Designing a minibinder for a YprB ribonuclease H-like protein

How can a small helical protein cover exposed hydrophobic side chains while also pairing with the acids and bases around them? That is the problem posed by this site on the YprB ribonuclease H-like domain-containing protein from Halobacteria. All structures and outcomes here are computed rather than measured, and real binding may differ.

Target sequence: MILNKSAFDDLHDTEPLLLDIETDLQQDRIWLVGTYSYQNDAYRQFFEPDDESALLQELSEYLDDHGSEPIIYYGGNYFDEQCLSRRFDEHGITEGIDHLERAHDLGITAQQELFGPFNRHKLDVVASALGFEYQDPTVDGFVVGSKYTRYLLDGEEPDWDRLKQYNNDDVTALRTIVDHIRS

Starting binder: SLREELRRRIKRSVENFPPGTEDEIDAFLKDLWRDVRARADGRLSAAELYELFVYAYRLQKARQEARR

Modelled complex:
């Protein structure tokens, strides 16, 4: 698969903030957000399995500190942006919602401008075509959401480090795609 | 009903699943969930699908504990 780099001229000329969220299976609660800042060359994770409000407040402050960076995520259906907006609103964190005005779904852009006979490609498919490999192929988004949902239901504590690794890998997969586009 | 049919299918699948490691249980629930969603074919709400997931999870957990 070859991405059409010219379709992303704005992304080519910017240093974005990359973002990926993790929710429960109902997509009603955010408990982990991973980021990578090109300006700072730094990853950061916001992890609060029991306090979504604290997570979102920290994230909102971080997004304010990174106010000059466009935000890039990979949903294909505006998922991360819409989920964050709902959860910020539920907790009264209106500053967080304002920051989402600069958020862009790379999955939407890639579908519309890059793929020939194929209409939709998941993040892992696109990143793998560019040579990215997840550290633990037994873990995916369903497993992550399932384990968190089981934690909410019964207090079954998952291996948080494995789940955080998956989220960091998803951010790195996104970075692989963005690096290709910017190159 | 479709929900009752899917619950019976979940029960049979869980009853036929041998005791396993955490990773094997994760893979089982993932495959079962994919199958249930495919058979539902858009005819169930998100809430109904979530209830079926919880049913599958509770059954699998009870079976795992009963084999100790």
């Amino acid at each position: 698969m070859i991405l059409n780099k010219s379709a992303f001229d704005d992304l080519h000329d910017t240093e974005p903030l990359l973002l990926d969220i993790e929710t429960d299976l109902q997509q009603d609660r955010i408990w982990l957000v991973g980021t990578y800042s090109y300006q700072n060359d730094a990853y950061r994770q916001f992890f609060e399995p029991d306090d979504e409000s604290a997570l979102l407040q920290e994230l909102s402050e971080y997004l304010d500190d990174h106010g000059s960076e466009p935000i890039i995520y990979y949903g294909g259906n505006y998922f991360d942006e819409q989920c964050l907006s709902r959860r910020f609103d539920e907790h009264g964190i209106t500053e967080g919602i304002d920051h989402l005005e600069r958020a862009h779904d790379l999955g939407i852009t890639a579908q519309q401008e890059l793929f020939g006979p194929f209409n939709r490609h998941k993040l892992d498919v696109v990143a793998s075509a560019l040579g990215f490999e997840y550290q633990d192929p037994t873990v995916d988004g369903f497993v992550v959401g399932s384990k968190y949902t089981r934690y909410l239901l019964d207090g079954e504590e998952p291996d948080w480090d494995r789940l955080k690794q998956y989220n960091n890998d998803d951010v790195t997969a996104l970075r692989t795609i963005v690096d290709h586009i910017r190159s | 009903s479709l929900r009752e049919e899917l619950r019976r299918r979940i029960k049979r699948s869980v009853e036929n699943f041998p005791p396993g490691t955490e990773d094997e249980i994760d893979a089982f629930l993932k495959d079962l969930w994919r199958d249930v969603r495919a058979r539902a074919d858009g005819r169930l709400s998100a809430a109904e699908l979530y209830e079926l997931f919880v049913y599958a999870y509770r059954l699998q957990k009870a079976r795992q504990e009963a084999r100790r």

The starting binder is the first lead. On its second helix, Glu22, Asp23 and Asp26 pair with basic target residues, while Leu29, Lys30 and Trp33 gather around target Phe142. Its third helix supplies aromatic rings and positive charges. Every edit is made in the binder.

Is the p.Trp33His candidate predicted to bind more strongly or more weakly than the starting design? More strongly, and it becomes the current lead. Histidine rests against target Phe142 as tryptophan does, and binder Tyr50 gains contact with target Leu25. A smaller ring appears sufficient here.

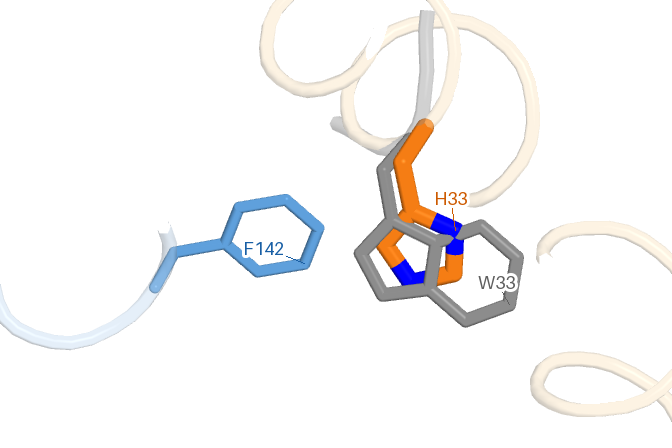
The p.Trp33His edit beside target Phe142, with the old side chain gray, the new one orange and the target's residues blue. In every panel, a dashed line is a polar contact in that particular model; the text goes by what most predictions agree on, which may be fewer bonds.

Does p.Lys30Glu raise, lower or preserve predicted binding? It lowers it sharply. Lysine lies against target Phe142 and forms a salt bridge with target Asp140, whereas glutamate touches target Val143 instead. Binder Glu22 and Asp23 also lose their salt bridges. Placing one acid near another probably unsettles the second helix's fit.

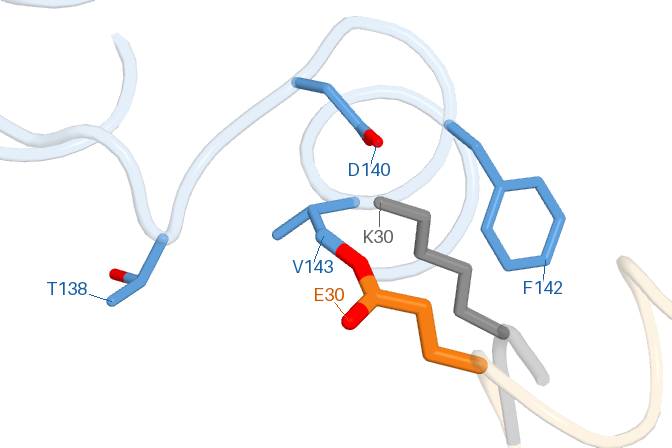
The p.Lys30Glu edit with target Thr138, Asp140, Phe142 and Val143.

Should a candidate with p.Leu29Tyr, p.Tyr57Arg and p.Arg58Ile take priority? No, expected binding falls far below the current lead's, and no reliable bound arrangement emerges. In the lead, binder Leu29 only grazes the target, but Tyr57 hydrogen-bonds to target Asp154 and Glu156, and binder Arg58 pairs with that same aspartate. Disrupting this network is a plausible cause, though no edit is isolated.

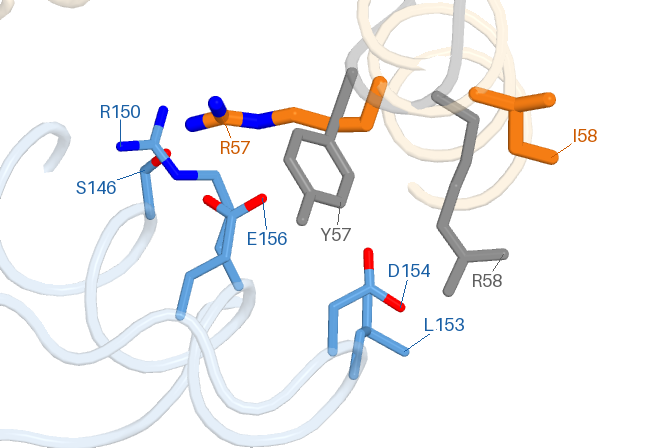
The p.Tyr57Arg and p.Arg58Ile edits, overlaid on the earlier pose, with target Ser146, Arg150, Leu153, Asp154 and Glu156.

Which better describes p.Phe53Val, a stronger binder than the current lead or a weaker one? A much weaker one, by prediction. The third-helix phenylalanine sits against target Leu25, Phe142 and Ser146, while valine scarcely reaches the first two. New contacts arise along the second helix, but they apparently cannot make up for the missing ring.

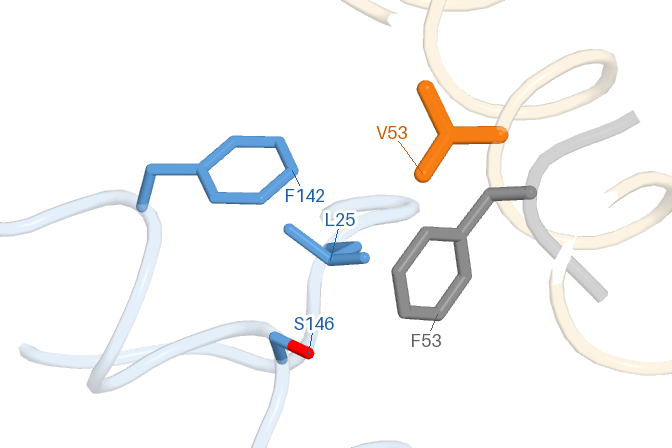
The p.Phe53Val edit with target Leu25, Phe142 and Ser146.

Do p.Leu29Met, p.Arg34Thr and p.Val54Arg together raise, lower or preserve binding? They greatly lower modelled binding, and the binder's placement becomes uncertain. In the current lead, Leu29 and Arg34 have little contact with the target, whereas Val54 meets target Leu153. A long, charged arginine may suit that nonpolar spot poorly, although the other edits could contribute.

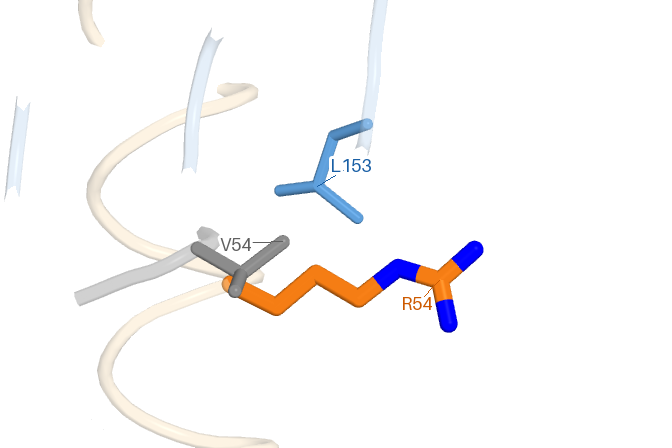
The p.Val54Arg edit with target Leu153.

Is p.Lys30Leu worth prioritizing? No, predicted binding drops steeply. Leucine keeps the contact with target Phe142 but loses both the packing and the salt bridge with target Asp140. Together with the glutamate result, this suggests that position 30 needs a positive charge.

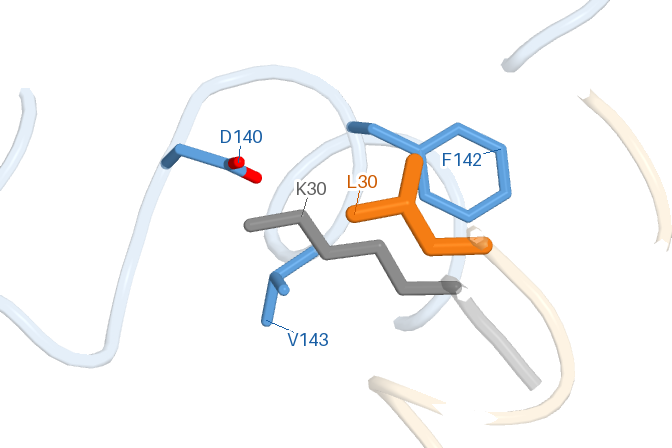
The p.Lys30Leu edit with target Asp140, Phe142 and Val143.

Do p.Asp26Glu, p.Tyr57Gln and p.Arg58Met make a stronger or a weaker binder? A far weaker one is predicted, with no dependable pose. In the current lead, Asp26 bridges target Lys147 and Arg150. Glutamate keeps that charge but lengthens the side chain, while the other edits remove a ring and a positive charge facing target Asp154. Any of these might matter.

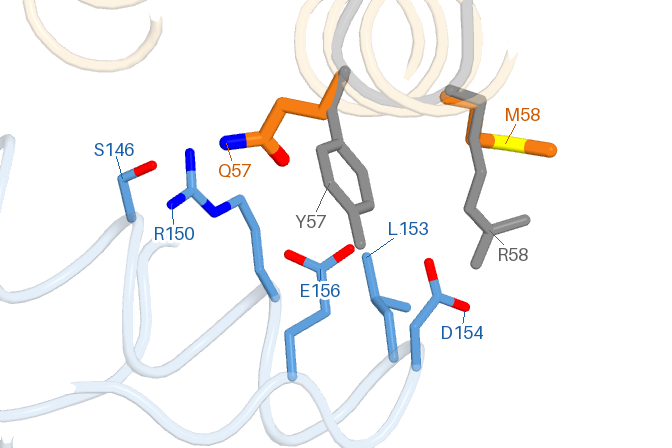
The p.Tyr57Gln and p.Arg58Met edits, overlaid on the earlier pose, with target Ser146, Arg150, Leu153, Asp154 and Glu156.

Does binding rise, fall or hold with p.Val14Ala and p.Lys30Arg? It is expected to fall, so the current lead stays. Arginine retains the bridge to target Asp140 and the contact with target Phe142. Position 14, in the binder's first helix, has no lasting target contact in either form. The contacts leave this decline unexplained.

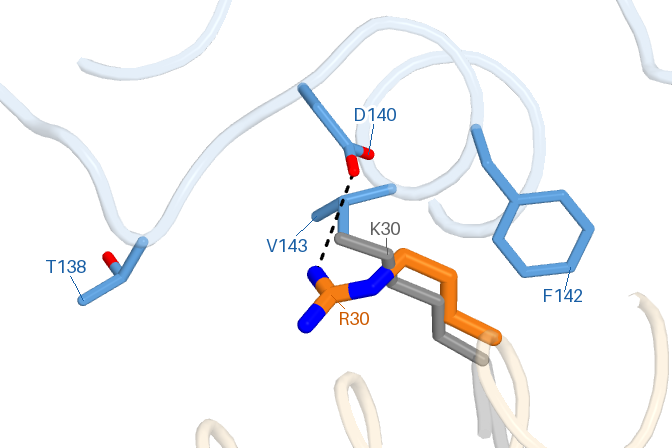
The p.Lys30Arg edit with target Thr138, Asp140, Phe142 and Val143.

Does a candidate with p.Arg34His and p.Tyr50Phe deserve priority? Yes, computed binding improves, and both edits join the current lead. On the second helix, His34 reaches target Phe142, where arginine has no steady partner. On the third, Phe50 keeps tyrosine's contacts with target Leu25, Gln26 and Thr149, so the hydroxyl seems dispensable. Either edit, or both, could supply the gain.

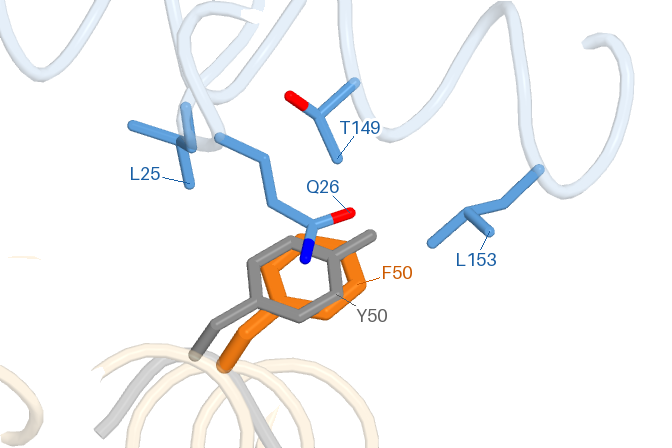
The p.Tyr50Phe edit with target Leu25, Gln26, Thr149 and Leu153.

Is a candidate carrying p.His33Leu, p.Phe53Met and p.Arg58Tyr stronger or weaker than the current lead? It is predicted to be much weaker and cannot be placed with confidence. The edits remove two rings that meet target Phe142 and a charge that pairs with target Asp154, which may weaken both helices' hold at once.

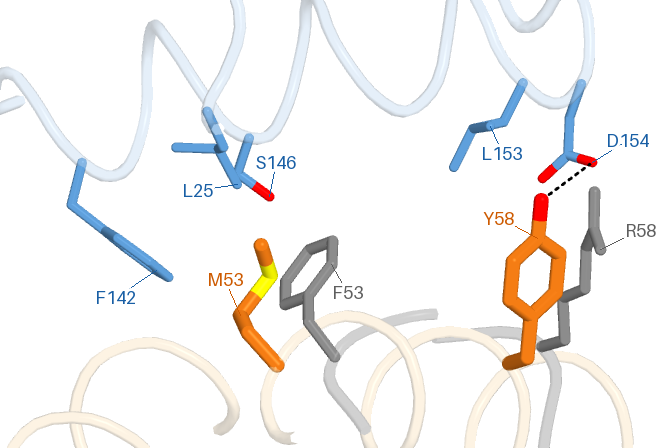
The p.Phe53Met and p.Arg58Tyr edits with target Leu25, Phe142, Ser146, Leu153 and Asp154.

What do p.Phe50Pro, p.Phe53Ser and p.Lys61Ala do to expected binding? They reduce it severely, leaving no trustworthy pose. Both rings that cover target Leu25 disappear, along with the lysine that bridges target Asp154 and Glu156. Proline may also distort the third helix, because it cannot donate a backbone hydrogen bond.

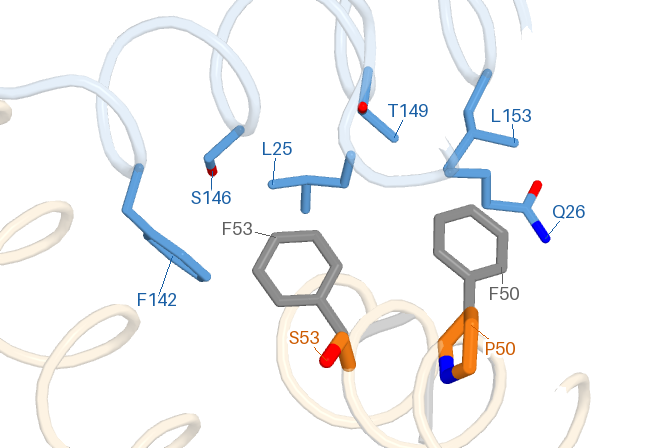
The p.Phe50Pro and p.Phe53Ser edits, overlaid on the earlier pose, with target Leu25, Gln26, Phe142, Ser146, Thr149 and Leu153.

Should p.Ala27Glu, p.Ala47Arg and p.Phe50Tyr be favored as a set? No, modelled binding declines. Binder position 27 stays clear of the target, and Arg47 adds a hydrogen bond to target Gln26. However, binder Tyr50 lacks phenylalanine's contact with target Leu25, and binder Lys61 no longer lies snugly against target Glu156. The lost packing may outweigh the new bond.

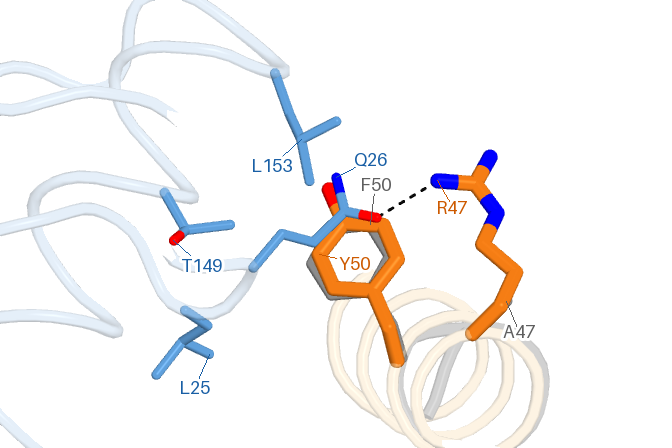
The p.Phe50Tyr and p.Ala47Arg edits with target Leu25, Gln26, Thr149 and Leu153.

Does pairing p.Lys30Arg with p.Lys61Glu strengthen or weaken the binder? It weakens predicted binding greatly. Arginine again bridges to target Asp140, but binder Glu61 gives up the salt bridges to target Asp154 and Glu156 and puts a negative charge near the latter. This charge reversal is the likelier cause.

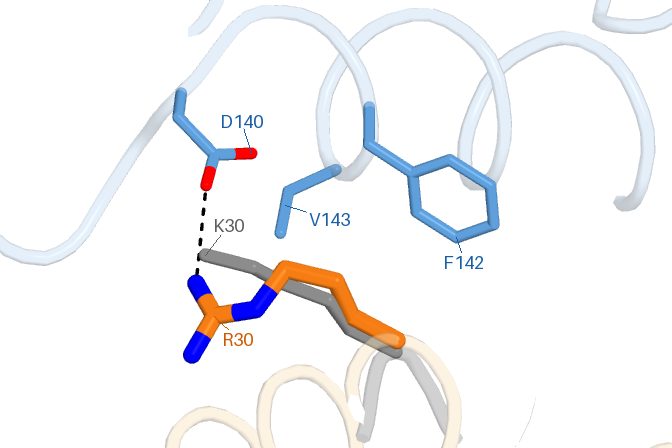
The p.Lys30Arg edit with target Asp140, Phe142 and Val143.

Do p.Pro18Glu, p.Lys30Arg and p.Gln64Ala raise, lower or preserve binding? They raise predicted binding, and all three enter the current lead. Binder Arg30 still engages target Asp140 and Phe142. Neither position 18, in a binder loop, nor position 64, in the third helix, holds a target contact before or after. The contacts do not explain the gain, and since Arg30 also appears in candidates that fare worse, it cannot simply take the credit.

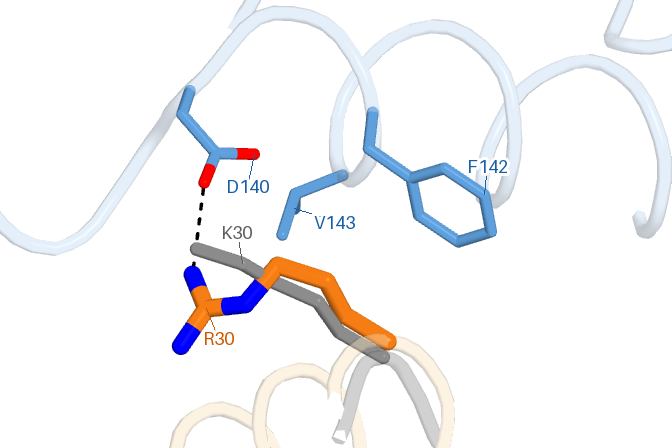
The p.Lys30Arg edit beside target Asp140, Phe142 and Val143.

Is a candidate with p.Leu29Ala, p.Phe53Met and p.Tyr57Phe one to prioritize? No, expected binding is far lower. Binder position 29 remains marginal, while Met53 loses target Leu25 and only brushes target Phe142. Lacking a hydroxyl, binder Phe57 loses the hydrogen bonds to target Asp154 and Glu156 and settles against target Leu25, Ser146 and Arg150. Second-helix contacts change too, suggesting that the whole interface shifts.

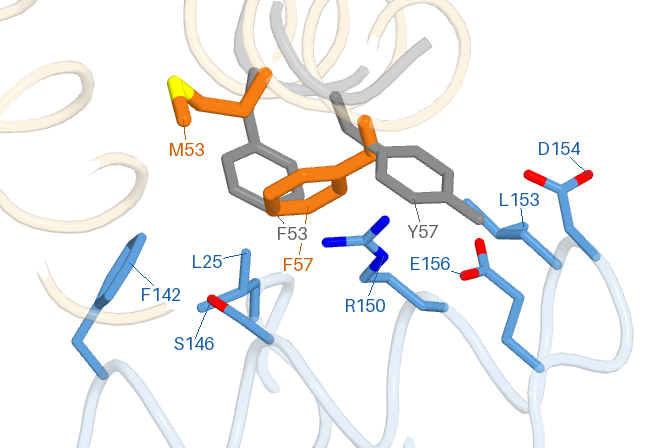
The p.Tyr57Phe and p.Phe53Met edits with target Leu25, Phe142, Ser146, Arg150, Leu153, Asp154 and Glu156.

The best design overall carries p.Pro18Glu, p.Lys30Arg, p.Trp33His, p.Arg34His, p.Tyr50Phe and p.Gln64Ala. Its interface is modelled with confidence, and it is predicted to bind far better than the starting design.

Final binder: SLREELRRRIKRSVENFEPGTEDEIDAFLRDLHHDVRARADGRLSAAELFELFVYAYRLQKARAEARR

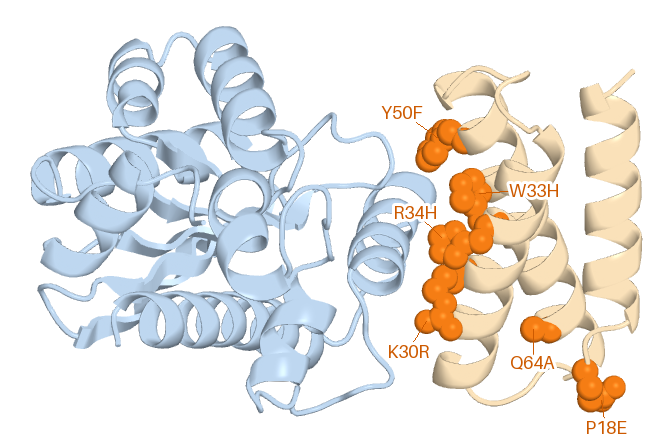
The whole final complex, with the target pale blue, the binder pale orange and side chains that differ from the start as orange spheres.

The predictions favor a binder with rings at the center of the site. Phe53 covers target Leu25 and Phe142, with binder Phe50 beside it, and binder His33 and His34 also meet target Phe142. Binder Val54 and Tyr57 cover target Leu153, with the tyrosine also hydrogen-bonding to the neighboring acids.

Around this center, the predictions favor matched charges: lysine or arginine at binder position 30 for target Asp140, and basic side chains at 58 and 61 for the patch formed by target Asp154 and Glu156. The binder's acids at 22, 23 and 26 pair with target Lys147, Arg162 and Arg150, though none is tested alone. The clearest things to avoid are shrinking the ring at 53 and removing the positive charge at 30. Combined edits also argue against replacing Tyr57, putting arginine at 54 or placing an acid at 61.